Q: What is the target, and where is the site?

A: It is a nucleotidyltransferase domain-containing protein from Thermofilum sp., possibly just one domain. The site combines a helical face with a tryptophan-rich loop and an adjoining strand.

Q: The target sequence is MEILVEAVKTVFGEGAEVYVFGSAVEGKLTVDSDVDIAIILEEPPRASREKSRLLSRLWKVMEEKGVPWWYPFEIHLLTKEELSLLEGAKLVRVL

The starting antibody Fv is VH: EVKLVESEGGLVQPGSSMKFSCTASGFTFSSKSMAWVRQVPGKGLEWVANIDRDGSSTDYLDSLKSRFIISRDNAKNILYLQMSSLKSEDTATYYCARLEMKLGLSYWGQGTTLTVSS VL: DIVMTQSQKFMSTSVGDRVSVTCKASQNINFNLAWYQQKPGQSPKALIYSAFERASGVPDRFTGSGSGTDFTLTINNVQSEDLAYFCQQVKSRPLTFGGGTKLEIK

How should I read the results?

A: All structures and outcomes come from computational prediction, with nothing measured. Numbering is sequential along each chain, and residues without a heavy-chain or light-chain label are the target's. Each variant is compared with the baseline, the best design so far.

Q: What does light-chain F31G/N32F do in CDR-L1?

A: It is predicted to bind far worse. Light-chain Phe31 covers Ser48, Lys51, Ser52 and Leu55, whereas glycine only grazes Ser52. The new neighbouring phenylalanine reaches Leu55 and Trp59, but apparently cannot compensate, and contacts with Lys60 disappear too.

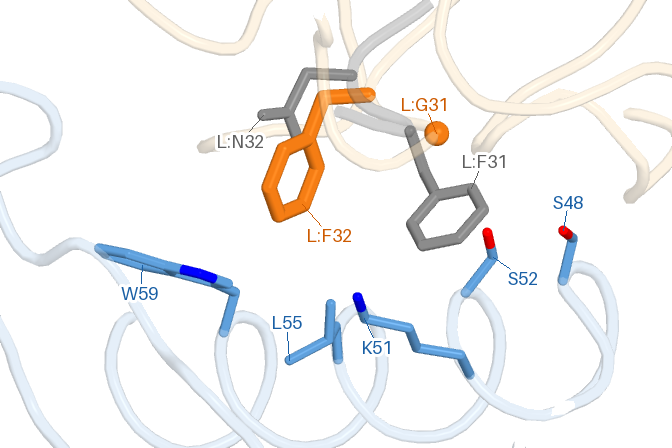
Light-chain F31G/N32F near Ser52, Leu55 and Trp59, with old side chains gray, new ones orange and target residues blue. Dashes in these pictures mark polar contacts in a single prediction; some don't hold up in repeat predictions, and the text doesn't count them.

Q: And heavy-chain N50T with light-chain F52Y, both in second CDRs?

A: The modelled interaction gets stronger, making this the baseline. Threonine keeps asparagine's contact with Trp69, and tyrosine lies against Ser48, Arg49 and Ser52 as phenylalanine did. Elsewhere, heavy-chain Leu103 reaches Trp59 and light-chain Ser50 adds a hydrogen bond to Ser52. Neither mutation can be credited alone.

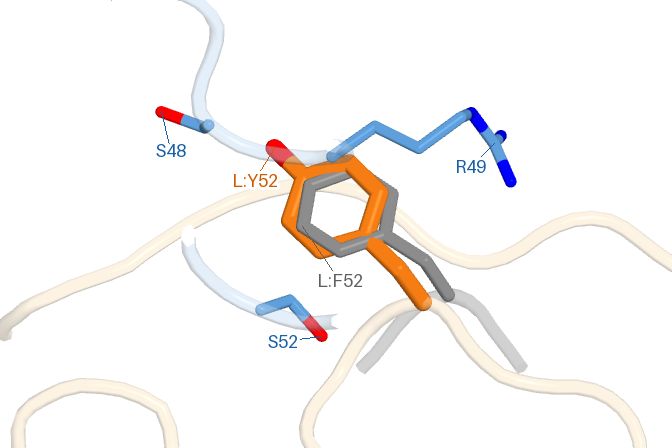
Light-chain F52Y beside Ser48, Arg49 and Ser52.

Q: What about light-chain F31L?

A: Predicted binding is about the same, so the baseline stays. Leucine gives up Ser48 and Leu55 but holds Lys51 and Ser52, suggesting that a smaller hydrophobic group suffices.

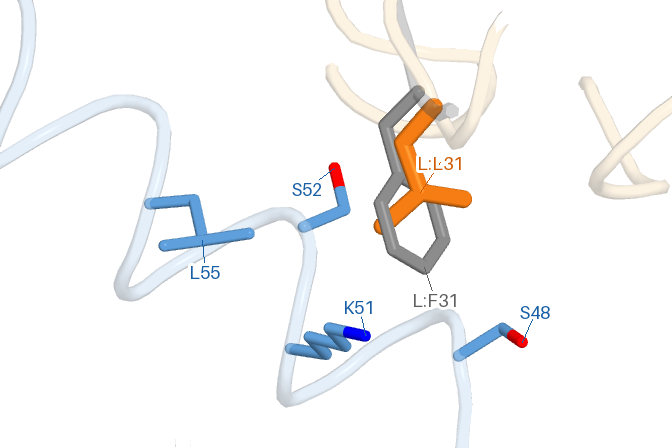
Light-chain F31L with Ser48, Lys51, Ser52 and Leu55.

Q: How does heavy-chain S33D with light-chain S50V fare?

A: It is predicted to bind worse. In CDR-H1, aspartate keeps serine's Trp69 contact and bonds to that residue's backbone, but puts negative charge near Glu63. In CDR-L2, valine touches Ser52 and Ser56 but lacks the hydroxyl that bonded to Ser52. Either could be responsible.

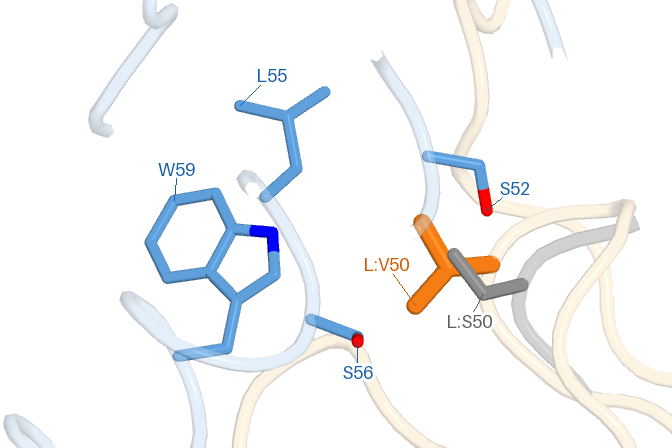
Light-chain S50V near Ser52 and Ser56.

Q: What happens with light-chain S50N/Y52W?

A: The modelled interaction is essentially unchanged. Asparagine preserves hydrogen bonding to Ser52 and touches Ser56. Tryptophan covers the same residues as tyrosine, though the backbone bond to Arg49 goes. The pair is not kept.

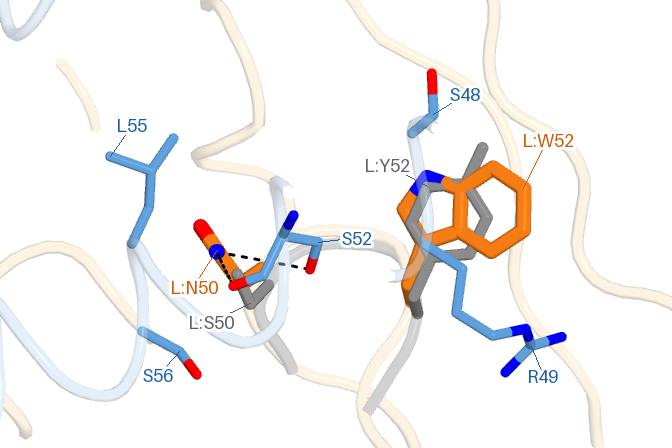
Light-chain S50N/Y52W near Arg49, Ser52 and Ser56.

Q: What does heavy-chain L103K do in CDR-H3?

A: It is predicted to diminish binding sharply. Leucine rests against Ser56, Trp59 and Lys60, while lysine retains only Ser56, with a hydrogen bond. Light-chain Tyr49, in the framework, also loses Lys60. This spot seems to need a nonpolar side chain.

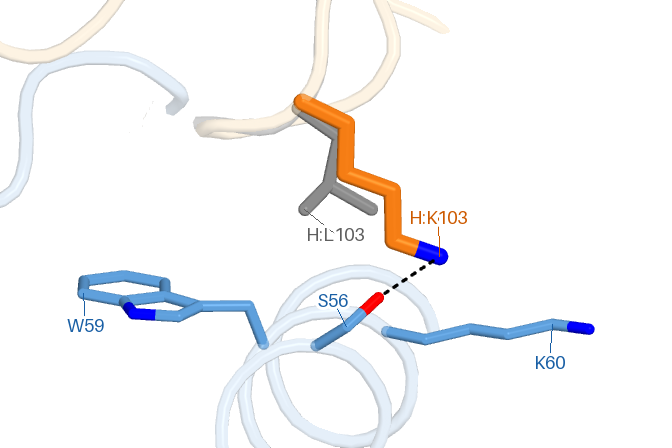
Heavy-chain L103K with Ser56, Trp59 and Lys60.

Q: And heavy-chain L103D?

A: This is also far less likely to bind, by the model. Aspartate bonds to Ser56 and forms a salt bridge with Lys60, but leucine's packing vanishes, as does light-chain Tyr49's hold on Lys60. With both charges faring badly, lost hydrophobic contact is the likely cause.

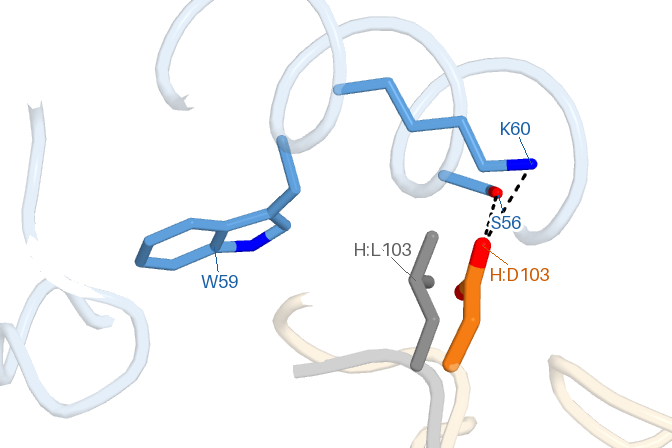
Heavy-chain L103D with Ser56, Trp59 and Lys60.

Q: What about heavy-chain T50N with light-chain Y52L?

A: The modelled interaction gets weaker. The restored asparagine still meets Trp69, and leucine keeps tyrosine's partners, Ser48, Arg49 and Ser52. The contacts don't explain the decline.

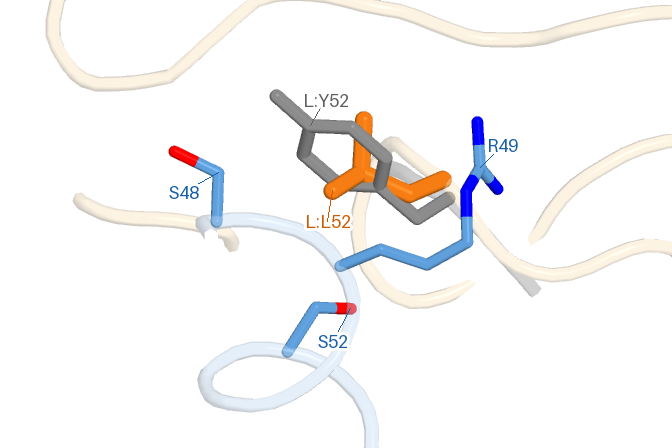
Light-chain Y52L beside Ser48, Arg49 and Ser52.

Q: How does heavy-chain K102R fare in CDR-H3?

A: It is predicted to boost binding and becomes the baseline. Arginine keeps lysine's contact with Trp59 and adds hydrogen bonds to the backbone of Tyr71 and Phe73. Its broad guanidinium group probably reaches carbonyls that lysine misses.

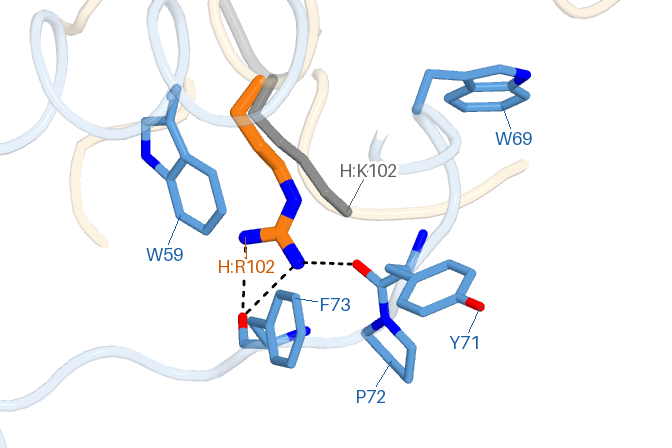
Heavy-chain K102R with Trp59, Tyr71 and Phe73.

Q: What does light-chain F31L/Y52F do?

A: Predicted binding holds level, and the baseline stands. Leucine again surrenders Ser48 and Leu55, while phenylalanine matches tyrosine's packing, so the hydroxyl looks dispensable here. Light-chain Glu53 loses its salt bridge with Arg53 at no evident cost.

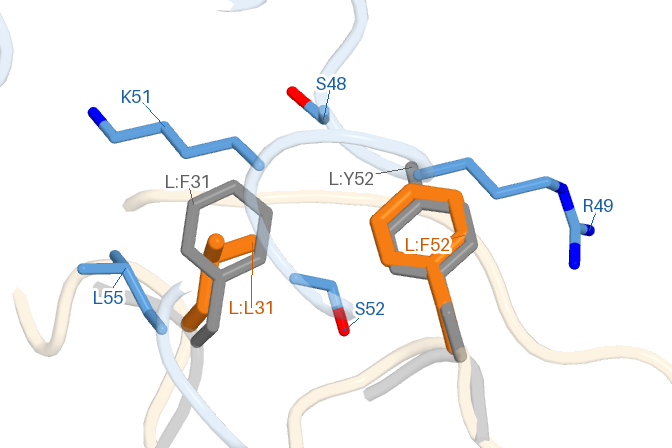
Light-chain F31L/Y52F near Ser48, Arg49, Ser52 and Leu55.

Q: And heavy-chain E100R with light-chain F31L?

A: It is predicted to bind far worse. Heavy-chain Glu100, in CDR-H3, sits near Glu63, so reversing its charge might seem helpful, yet the variant has no reliable placement and its contacts cannot be read. Since light-chain F31L alone was neutral on an earlier baseline, suspicion falls on the arginine.

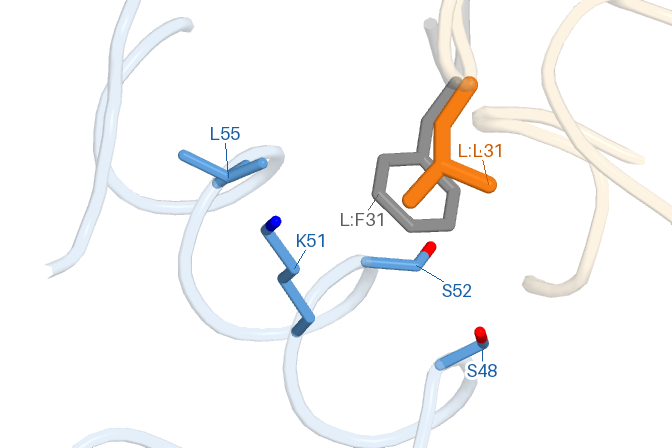
Light-chain F31L near Lys51 and Ser52, with the variant overlaid on the earlier design's pose.

Q: What happens with heavy-chain M101N/L103I?

A: The modelled interaction gets much weaker. Methionine nestles among Trp59, Glu63, Val67 and Trp69, whereas asparagine bonds to the Pro68 backbone but loses packing against Glu63 and Val67. Isoleucine keeps Lys60 but loses Ser56. Poorer nonpolar fit in CDR-H3 is a plausible cause, at either position.

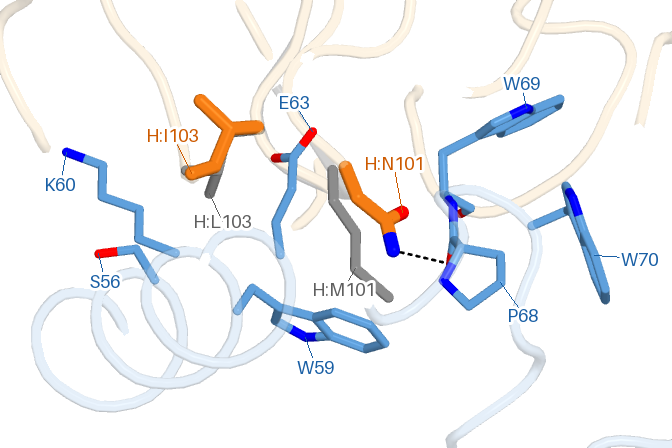
Heavy-chain M101N/L103I near Ser56, Trp59, Glu63 and Trp69.

Q: What about light-chain E53Q/P94K?

A: This pair is predicted to bind better and becomes the baseline. In CDR-L2, glutamine stays against Arg53, trading glutamate's salt bridge for hydrogen bonds to Ser52 and the Arg49 backbone. In CDR-L3, neither proline nor lysine makes lasting target contact. The new bonds may explain the gain, though an indirect effect of lysine remains possible.

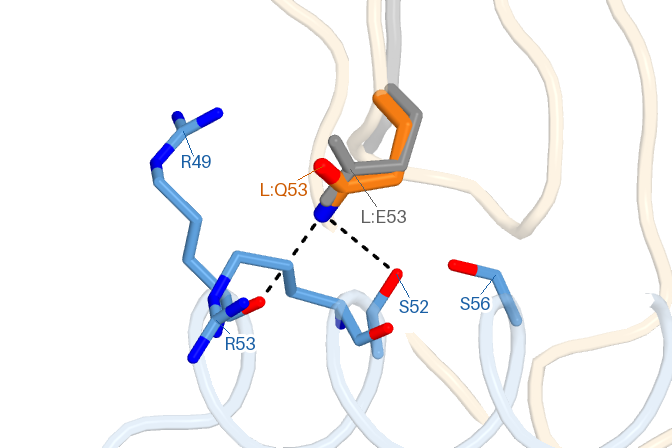
Light-chain E53Q with Arg49, Ser52 and Arg53.

Q: How does heavy-chain L99I with light-chain S50P fare?

A: By the model, it is much less likely to bind. Isoleucine keeps leucine's Trp69 contact in CDR-H3. Proline, lacking both a hydroxyl and a backbone NH, loses serine's hydrogen bonds to Ser52 and merely brushes the helix, making it the likelier cause.

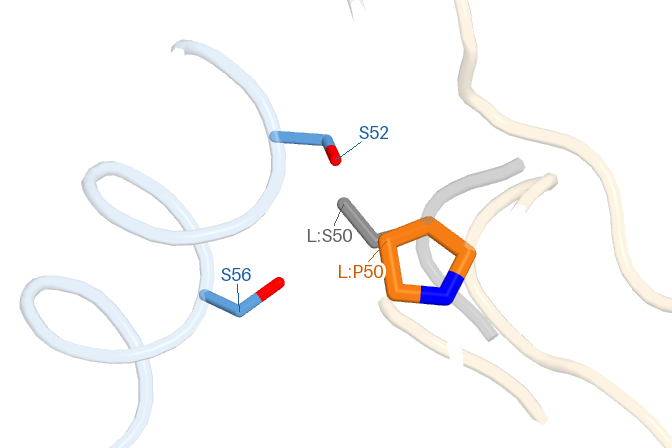
Light-chain S50P near Ser52 and Ser56.

Q: And heavy-chain S33N?

A: The modelled interaction is about as strong as before. Asparagine retains Trp69 and adds a hydrogen bond to Glu63, but that brings no clear gain, so serine stays.

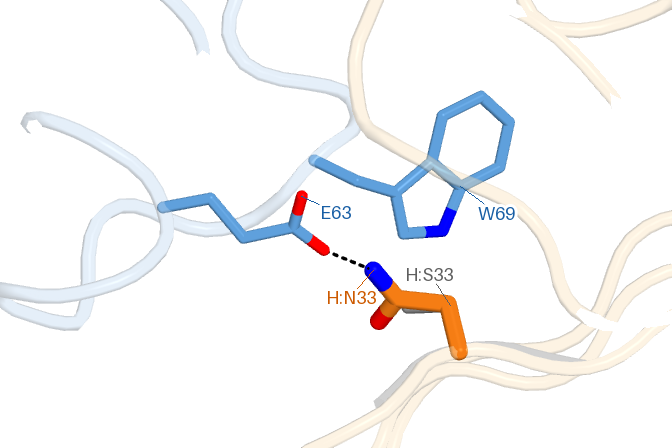
Heavy-chain S33N with Glu63 and Trp69.

Q: What does heavy-chain R102P with light-chain N30I do?

A: It is predicted to diminish binding. Proline meets Ser56 and Lys60, abandoning arginine's hold on Trp59, Tyr71 and Phe73. In CDR-L1, isoleucine touches Glu74 but cannot hydrogen bond to it as asparagine did. Both remove polar anchors, which probably outweighs new salt bridges elsewhere.

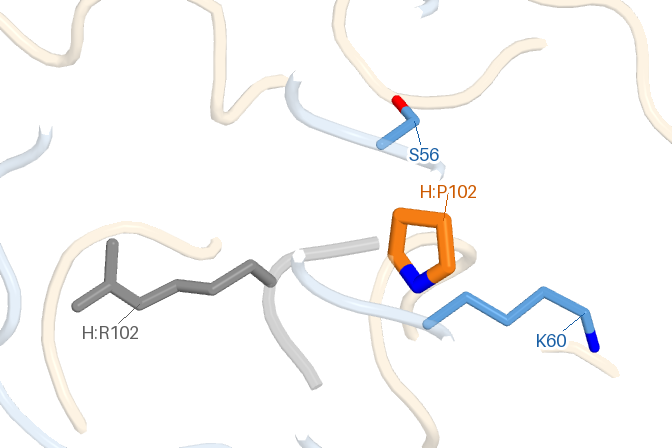
Heavy-chain R102P near Ser56 and Lys60, with the old binder overlaid on the new pose.

Q: What about light-chain F31S/Y52F?

A: Modelled binding gets weaker. Serine only skims Ser52, leaving Ser48, Lys51 and Leu55 without phenylalanine's cover. The other mutation keeps its packing but loses the backbone bond to Arg49. It was tolerated earlier alongside leucine, which points to the small serine.

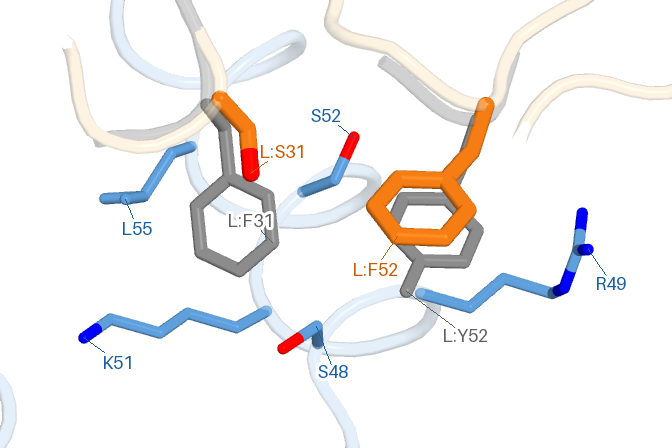
Light-chain F31S/Y52F near Ser48, Arg49, Lys51, Ser52 and Leu55.

Q: Which design is best overall?

A: The one carrying heavy-chain N50T/K102R and light-chain F52Y/E53Q/P94K. It is predicted to bind far better than the start, with a confidently modelled interface.

Its sequence is VH: EVKLVESEGGLVQPGSSMKFSCTASGFTFSSKSMAWVRQVPGKGLEWVATIDRDGSSTDYLDSLKSRFIISRDNAKNILYLQMSSLKSEDTATYYCARLEMRLGLSYWGQGTTLTVSS VL: DIVMTQSQKFMSTSVGDRVSVTCKASQNINFNLAWYQQKPGQSPKALIYSAYQRASGVPDRFTGSGSGTDFTLTINNVQSEDLAYFCQQVKSRKLTFGGGTKLEIK

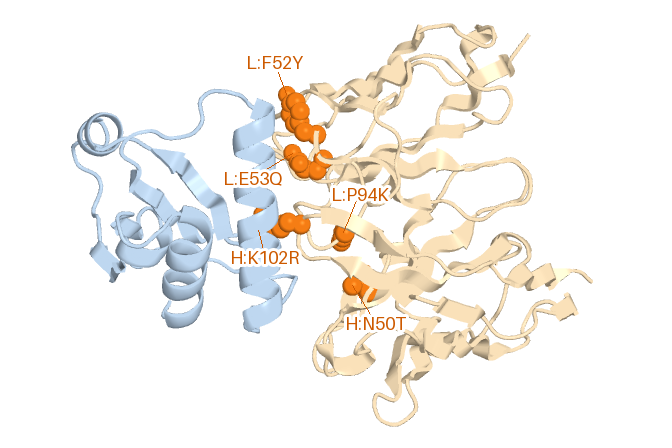
The final complex, with the target pale blue, the binder pale orange and side chains that differ from the start as orange spheres.

Q: What does this target want from a binder?

A: The predictions favor a hydrophobic CDR-H3 core, with heavy-chain Met101 between Trp59 and Trp69 and heavy-chain Leu103 against Ser56 and Lys60. Between them, heavy-chain Arg102 bonds to the Tyr71 and Phe73 backbone, the only gain traced to a single mutation.

Along the helix, they favor phenylalanine or leucine at light-chain 31, an aromatic ring at light-chain 52, and polar partners for Ser52, such as light-chain Ser50 and Gln53. The best design also has heavy-chain Thr50 against Trp69 and light-chain Asn30 bonding to Glu74. Much of this evidence comes from paired mutations.

They argue against either charge at heavy-chain 103 and, less directly, against tiny residues at light-chain 31, proline at light-chain 50 or heavy-chain 102, and arginine at heavy-chain 100. A new salt bridge or hydrogen bond is not expected to repay lost hydrophobic packing in the core.